# An antibody Fv against a Holliday junction resolvase

The starting design was an antibody Fv modelled against a Holliday junction resolvase from Nitrososphaerota. Residues are numbered sequentially along each chain, not by an antibody scheme.

Target: MSYAKGRRFEWRVKDLLEARGWIVVRAARSKPVDLVAMKGGRILLIECKYDSSISKDRRRLLLELAEGAGAKPVLAKKRRYERGVKLIDLRDGGELSLEEL

Starting design: VH: QVQLVQSGAEVKKPGSSVKVSCKASGYTDDYDNSSWVRQAPGQGLEYLGIIFEAIGLFNYNEKFKGRVTITADKSTSTAYMELSSLRSEDTAVYYCARQFFGGDDGTHRIDVWGQGTMVTVSS VL: DVVMTQSPLSLPVTLGQPASISCRSSQSVLSYNGNENLYWFQQRPGQSPRRLIYKVSNRDSGVPDRFSGSGSGTDFTLKISRVEAEDVGVYYCMQLVNLQYTFGQGTKLEIK

Predicted starting complex, target first:
Amino acid sequence: MSYAKGRRFEWRVKDLLEARGWIVVRAARSKPVDLVAMKGGRILLIECKYDSSISKDRRRLLLELAEGAGAKPVLAKKRRYERGVKLIDLRDGGELSLEEL
Amino acid sequence: QVQLVQSGAEVKKPGSSVKVSCKASGYTDDYDNSSWVRQAPGQGLEYLGIIFEAIGLFNYNEKFKGRVTITADKSTSTAYMELSSLRSEDTAVYYCARQFFGGDDGTHRIDVWGQGTMVTVSS
Amino acid sequence: DVVMTQSPLSLPVTLGQPASISCRSSQSVLSYNGNENLYWFQQRPGQSPRRLIYKVSNRDSGVPDRFSGSGSGTDFTLKISRVEAEDVGVYYCMQLVNLQYTFGQGTKLEIK
Repeated sequence: MSYAKGRRFEWRVKDLLEARGWIVVRAARSKPVDLVAMKGGRILLIECKYDSSISKDRRRLLLELAEGAGAKPVLAKKRRYERGVKLIDLRDGGELSLEEL
Repeated sequence: QVQLVQSGAEVKKPGSSVKVSCKASGYTDDYDNSSWVRQAPGQGLEYLGIIFEAIGLFNYNEKFKGRVTITADKSTSTAYMELSSLRSEDTAVYYCARQFFGGDDGTHRIDVWGQGTMVTVSS
Repeated sequence: DVVMTQSPLSLPVTLGQPASISCRSSQSVLSYNGNENLYWFQQRPGQSPRRLIYKVSNRDSGVPDRFSGSGSGTDFTLKISRVEAEDVGVYYCMQLVNLQYTFGQGTKLEIK
């Protein structure tokens, strides 16, 4: 039901980060993360969820990969009736600001 | 338990290349990363590079750029390090180190080292 | 580039006595992801290195509780509360920054 909206949401997150100077790569379907973003030695591993939640297994995978890379494991989420994108650091559940990444 | 087995010792001439293999056995995952470290006789540990193939990230020690290539073959659970244009100063034991899922909340990875491969470069 | 400096480089210790090894980083070990990626390794004679401590103070599985790590910022310490014969070897601190390992020079622990 939300497949097309989920794909458009990934592109939106990519655009928001690129507007702020990040180099963003959308992963191929076989890769374990939706987006990899890089800026000045900083790395984000990003899972995008539109009107859905991240599974425990997926969260664990992202945490393990980010730990190895020294990256932040980030959940980008949007609910259908909410404005904007929320960015959550999956290690501590803290909300991240796009401006303060 | 996960074990890493490296290829055997090599004697090489200056100017040649060496390729060391590192095969994982036991329980492994598709998301491990591989690092390579060397130790010259009587010396400390020196980093060569790392590959995180699952997320498409690589890093090589700048000292060795252009001479070191690190690759992985997921179908055989084997990582490789190739060092080209060998010099006598490259005589060392070469270790692979691989980091696997820790099995906890993703706060660290399990760190496993191979037995080392002696590479001797002499004329 | 980060430089990791260990002290002492040679550490003779009497069996059953404590040992302490210092590691100083030229820059903060705090990475972008908020971790202090400071690790301790042990290399017994003729063996491969083995990680003892990850992220300053966390022992790896199977590491005896006589090993402890502490510190913050640029100054870190590995302590062995009671040295045993099996503890002979070289100890390295290591920092992971920007996907790059940086090792200290090593501290050789010997029994007097």

The Fv sat across the target helix running from Arg60 to Ala69 and the adjoining strands and loops. Heavy-chain Tyr31, Phe52, Ile55, Leu57 and Phe101 covered a largely nonpolar surface that included target Ile43, Leu45, Leu61, Leu65 and Ala69. Light-chain Tyr32, Asn33 and Leu99 lay around the helix end and beyond it, while light-chain Asn35 and Lys55 made polar contacts with target Glu67.

All structures and outcomes here were computed by prediction, and none was measured in an assay.

## Round 1: heavy-chain N33S, F101L and G106P; light-chain N33K

The modelled interface deteriorated sharply. Heavy-chain Phe101 had rested on target Leu61 and Glu64, with heavy-chain Asn33 and Gly106 grazing the helix. Light-chain Asn33 had met target Gly70, Ala71 and Arg91. The variant could not be placed reliably, and no single substitution could be blamed.

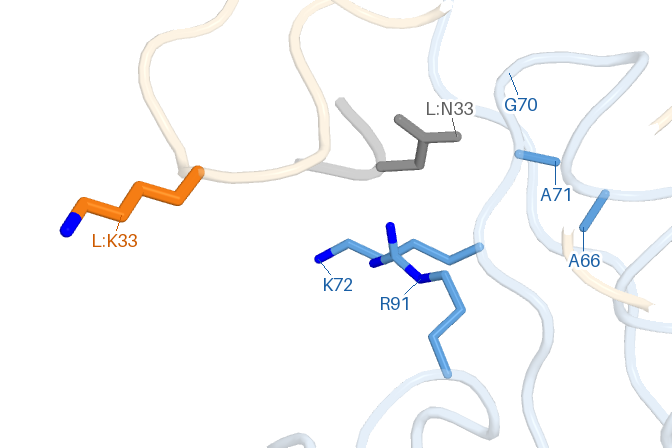
Light-chain N33K on the earlier pose near target Gly70, Ala71 and Arg91, with the old side chain gray, the new orange and the target blue. The close-ups each come from a single predicted structure, whose polar contacts are dashed; the text follows the consensus of the predictions, so the two can differ.

## Round 2: heavy-chain N33T; light-chain Y32I

This pair was computed to be unfavorable. Heavy-chain Asn33 had only brushed target Gly68, whereas light-chain Tyr32 had lain against target Arg42, Leu44, Lys72 and Leu101. Isoleucine may have covered that patch less well, although the new pose was uncertain.

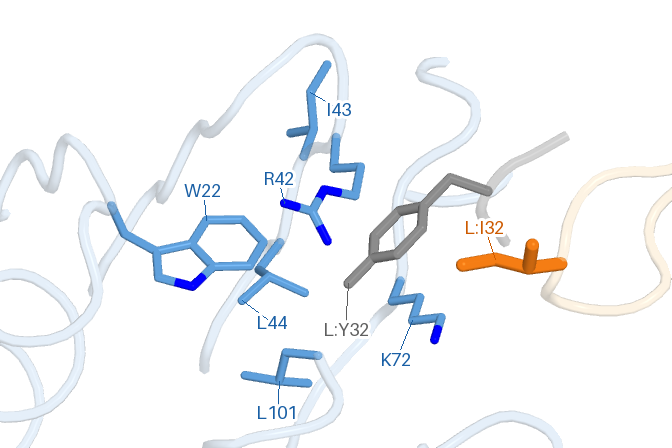
Light-chain Y32I on the earlier pose, near target Arg42, Leu44, Lys72 and Leu101.

## Round 3: heavy-chain F52Y and F101S

A large deterioration of the modelled interface followed. The substitutions added a hydroxyl to the ring lying on target Gly68 and Ala69, and removed the ring covering Leu61 and Glu64. Both made packing surfaces more polar, a plausible cost, but no dependable pose emerged.

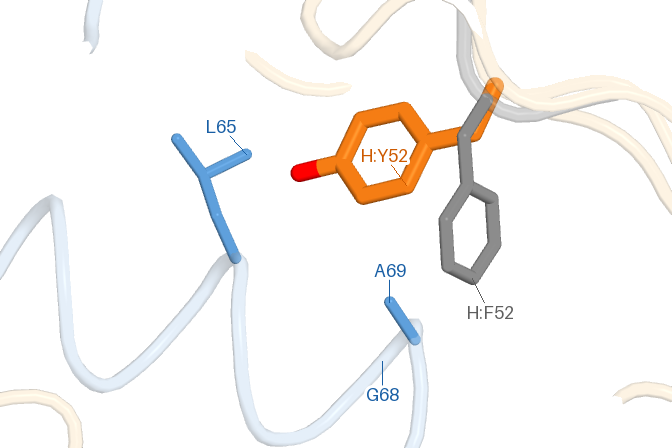
Heavy-chain F52Y on the earlier pose, beside target Leu65, Gly68 and Ala69.

## Round 4: heavy-chain A54S and F101D

These were computed to be strongly unfavorable. Heavy-chain Ala54 had made only glancing contact with target Lys31, Pro32 and Leu65. Replacing heavy-chain Phe101 with aspartate would put a negative charge beside target Glu64, so repulsion was possible, though the variant's placement was unresolved.

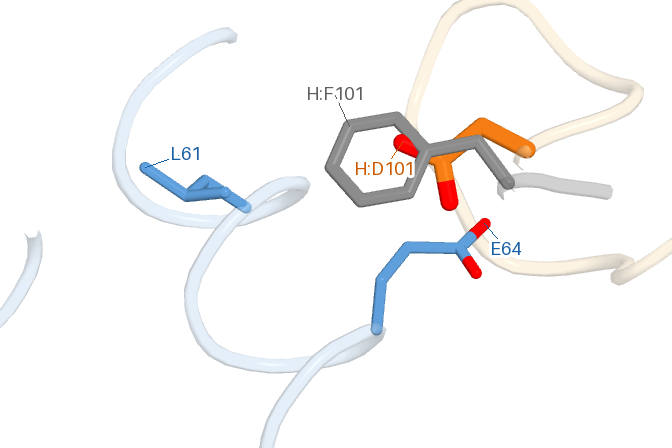
Heavy-chain F101D on the earlier pose, beside target Leu61 and Glu64.

## Round 5: heavy-chain L57M; light-chain L99K

The modelled interface deteriorated greatly. Both leucines had leaned on target Ile43, the light-chain one also on Ala69. Burying a lysine there would probably be costly, but with two changes and no trustworthy pose, the cause remained open.

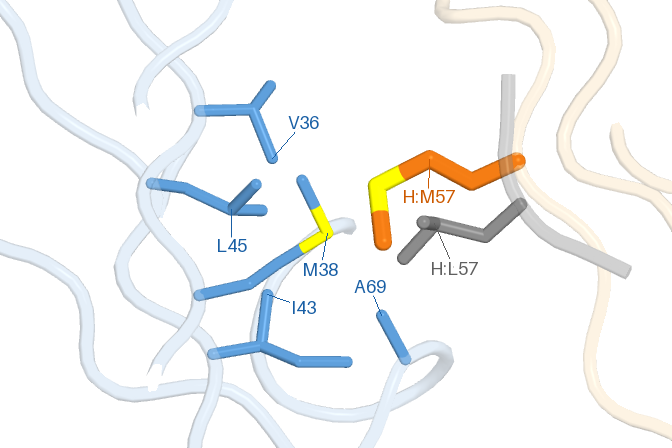
Heavy-chain L57M near target Met38, Ile43 and Leu45.

## Round 6: heavy-chain L57M; light-chain Y32A

The computed effect was highly unfavorable, leaving no reliable pose. Alanine removed the ring that had spanned target Arg42, Leu44, Lys72 and Leu101, and methionine put a more flexible chain by Ile43. Since L57M again had a companion, its own cost was unknown.

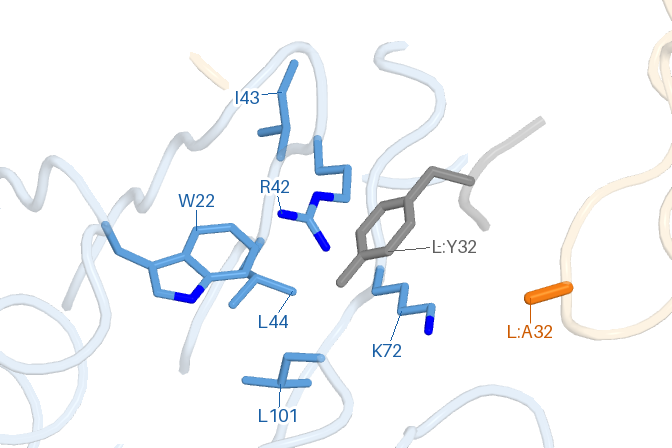
Light-chain Y32A on the earlier pose, near target Arg42, Leu44 and Lys72.

## Round 7: light-chain Y32I and N33K

Together these made the modelled interface deteriorate severely. The original residues had covered target Gly70, Ala71, Lys72 and nearby side chains. Lysine may have been unwelcome near the positive target Lys72 and Arg91, but the complex was too uncertain to tell.

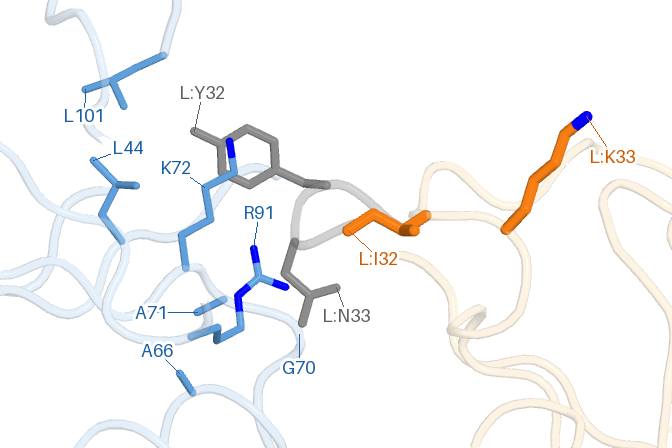
Light-chain Y32I and N33K on the earlier pose, near target Gly70, Lys72 and Arg91.

## Round 8: heavy-chain F101L; light-chain S31F, Y32E and L99S

The modelled interface improved, and all four substitutions entered the incumbent, the best design so far. Light-chain Ser31 had lacked a steady contact; Phe31 packed against target Glu100 and Leu101 and made a backbone hydrogen bond to Lys72. Light-chain Glu32 kept only target Arg42 from the tyrosine's patch, so the new ring may have compensated for the old.

Light-chain Ser99 exchanged packing on target Ile43 and Ala69 for hydrogen bonds to the Ala69 backbone. Helix ends expose backbone groups that suit such small polar partners. Heavy-chain Leu101 retained target Leu61 and Glu64.

Elsewhere, heavy-chain Asn33 gained a hydrogen bond to target Gly68, heavy-chain Leu57 reached Ala69, and light-chain Leu96 reached Gly70. Light-chain Asn33 lost target Ala71, and light-chain Asn35 its bond to Glu67. The credit belonged to the set.

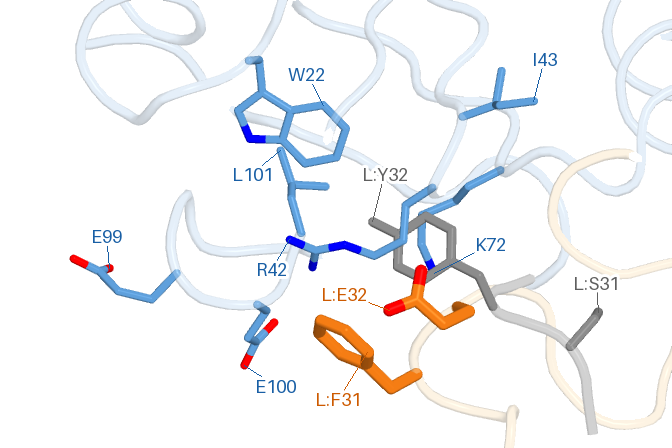
Light-chain Y32E and S31F near target Arg42, Lys72, Glu100 and Leu101.

## Round 9: heavy-chain I55V, L57F, F100R and R109A

This set was computed to be very unfavorable. On the heavy chain, valine shortened the side chain against target Leu45 and Leu65, phenylalanine enlarged that against Ile43 and Ala69, and arginine replaced a ring skimming Glu64. Alanine removed an arginine that had hydrogen-bonded to the target Glu64 backbone. No credible pose was available to distinguish these effects.

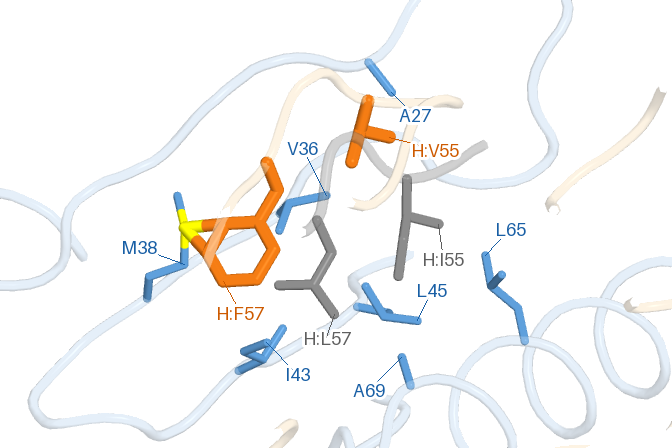
Heavy-chain I55V and L57F near target Ile43, Leu45, Leu65 and Ala69.

## Round 10: heavy-chain R109W; light-chain Y101R

Computed to be favorable, this pair joined the incumbent. Heavy-chain Trp109 preserved the hydrogen bond to the target Glu64 backbone, and packing shifted from Glu64 and Glu67 to Glu64, Leu65 and Gly68. An indole offers both a donor and a broad nonpolar face, which may suit this helix.

Light-chain Arg101 grazed target Gly68, where tyrosine had no steady contact, and may also have contributed. Heavy-chain Asn33 and Gly102 lost hydrogen bonds to target Gly68 and Glu64 respectively, and heavy-chain Leu57 left Ala69.

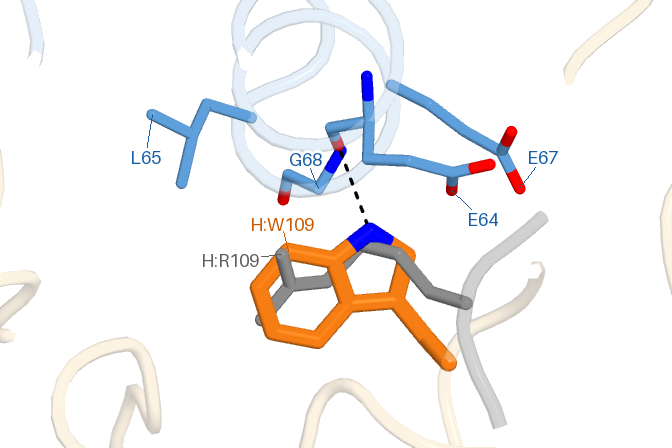
Heavy-chain R109W beside target Glu64, Leu65, Glu67 and Gly68.

## Round 11: light-chain V97I

The modelled interface was essentially unchanged, and the incumbent kept valine. Either residue merely brushed target Gly70, so the added carbon apparently found little to engage.

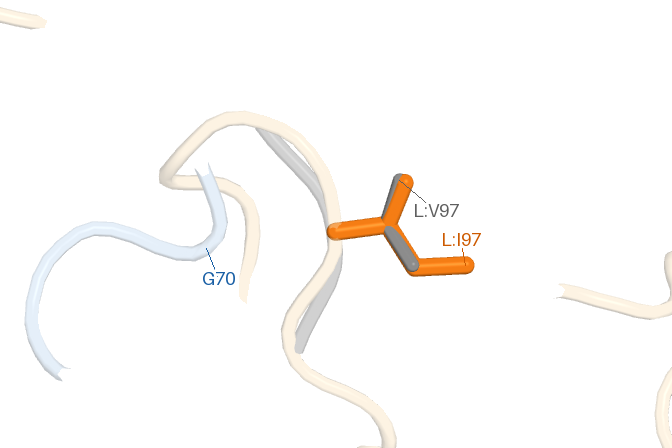
Light-chain V97I beside target Gly70.

## Round 12: heavy-chain N33S; light-chain N33D

Here the modelled interface deteriorated. The heavy-chain asparagine had lightly touched target Gly68, and the light-chain one Asp92; neither replacement held a steady contact. Such faint losses did not readily explain the result.

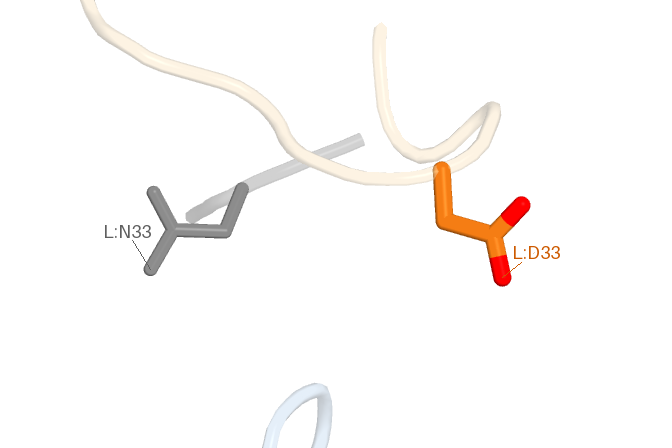
Light-chain N33D, with the old binder laid onto the new pose and no target residue close enough to draw.

## Round 13: heavy-chain L57D

This substitution alone was computed to be strongly unfavorable. Leucine had packed against target Ile43, and the variant had no convincing pose. A carboxylate probably could not repay the cost of shedding water on this nonpolar surface.

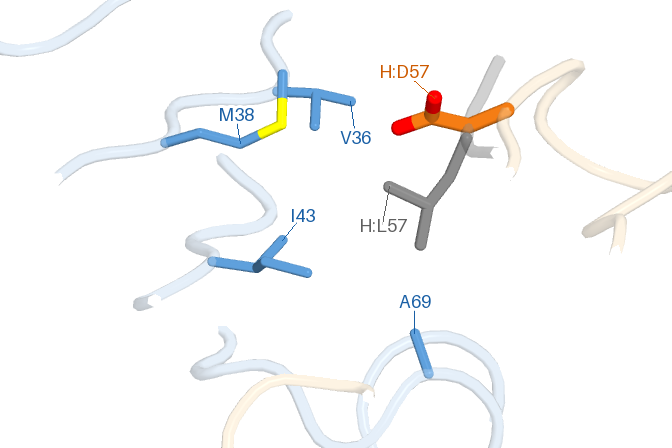
Heavy-chain L57D on the earlier pose, near target Val36, Met38 and Ile43.

## Round 14: light-chain N98R

With arginine, the modelled interface deteriorated steeply. Asparagine had fitted against target Gly41, Arg42 and Ile43, hydrogen-bonding to the Ile43 backbone while its own backbone paired with Gly70. The longer, charged side chain probably disrupted this close fit, although its position could not be established.

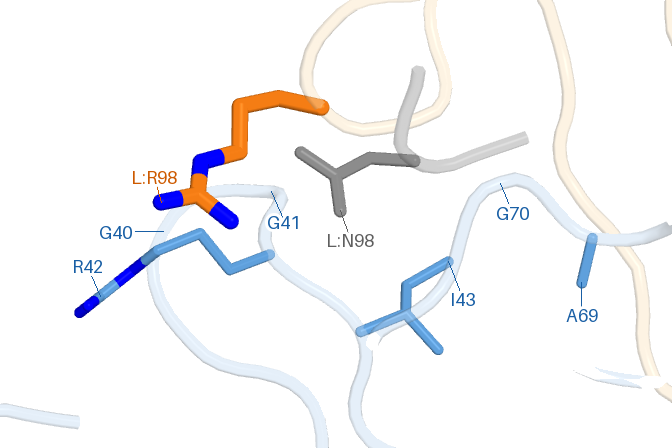
Light-chain N98R on the earlier pose, near target Gly41, Arg42, Ile43 and Gly70.

## Round 15: light-chain N37L

Leucine was computed to be favorable and was carried forward. Like asparagine, it only skimmed target Glu67 and Gly70. Meanwhile, light-chain Phe31 gained packing on target Ala66 and Pro73, and light-chain Leu96 lost Gly70. The benefit may therefore have been indirect, through a resettling of the binder's loop.

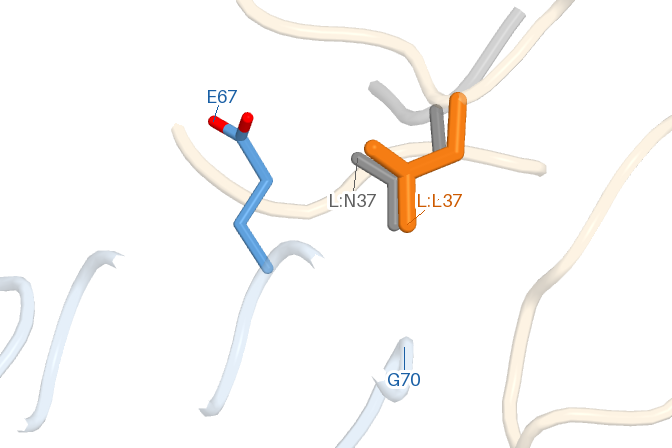
Light-chain N37L near target Glu67 and Gly70.

## Round 16: light-chain N35I

The modelled interface deteriorated, and the incumbent stood. Asparagine had by then regained its hydrogen bond to target Glu67, which isoleucine scarcely touched. Removing a donor from beside that carboxylate was the likely cost.

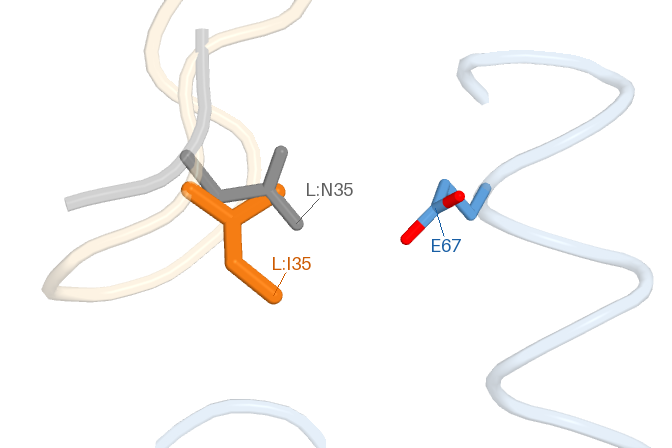
Light-chain N35I beside target Glu67.

## The final design

The best design came from round 15. It carried heavy-chain F101L and R109W with light-chain S31F, Y32E, N37L, L99S and Y101R. Its modelled interface was greatly improved over the start, though predicted with only moderate confidence.

Final design: VH: QVQLVQSGAEVKKPGSSVKVSCKASGYTDDYDNSSWVRQAPGQGLEYLGIIFEAIGLFNYNEKFKGRVTITADKSTSTAYMELSSLRSEDTAVYYCARQFLGGDDGTHWIDVWGQGTMVTVSS VL: DVVMTQSPLSLPVTLGQPASISCRSSQSVLFENGNELLYWFQQRPGQSPRRLIYKVSNRDSGVPDRFSGSGSGTDFTLKISRVEAEDVGVYYCMQLVNSQRTFGQGTKLEIK

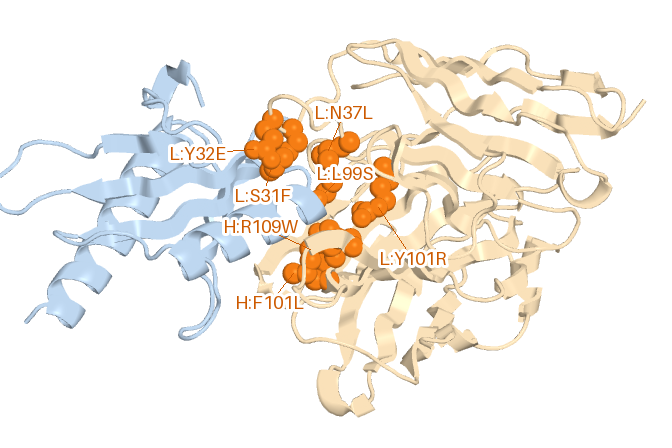
The final complex, with the target pale blue, the binder pale orange and side chains that differ from the start as orange spheres.

## What this target wants from a binder

The predictions favored nonpolar coverage of the target helix and its neighboring strands. Heavy-chain Tyr31, Phe52, Ile55 and Trp109 surrounded target Leu65, with the tryptophan also bonding to the Glu64 backbone. Heavy-chain Leu57 covered target Ile43, and heavy-chain Leu101 lay on Glu64. Aromatic light-chain Phe31 finished against target Ala66, Glu67, Pro73 and Arg91, and leucine was preferred to asparagine at light-chain position 37.

Exposed target backbone was best met by compact polar residues: light-chain Asn98 at target Ile43 and Gly70, and light-chain Ser99 at Ala69. Target charges had complementary partners, Glu67 in light-chain Asn35 and Lys55, and Arg60 in heavy-chain Asp105.

The predictions most clearly disfavored aspartate at heavy-chain 57, arginine at light-chain 98 and loss of the donor at light-chain 35. Small polar residues at heavy-chain 101, lysine at light-chain 33 or 99, and removal of the light-chain Tyr32 ring without a neighboring replacement also warranted caution, though these appeared only in combinations.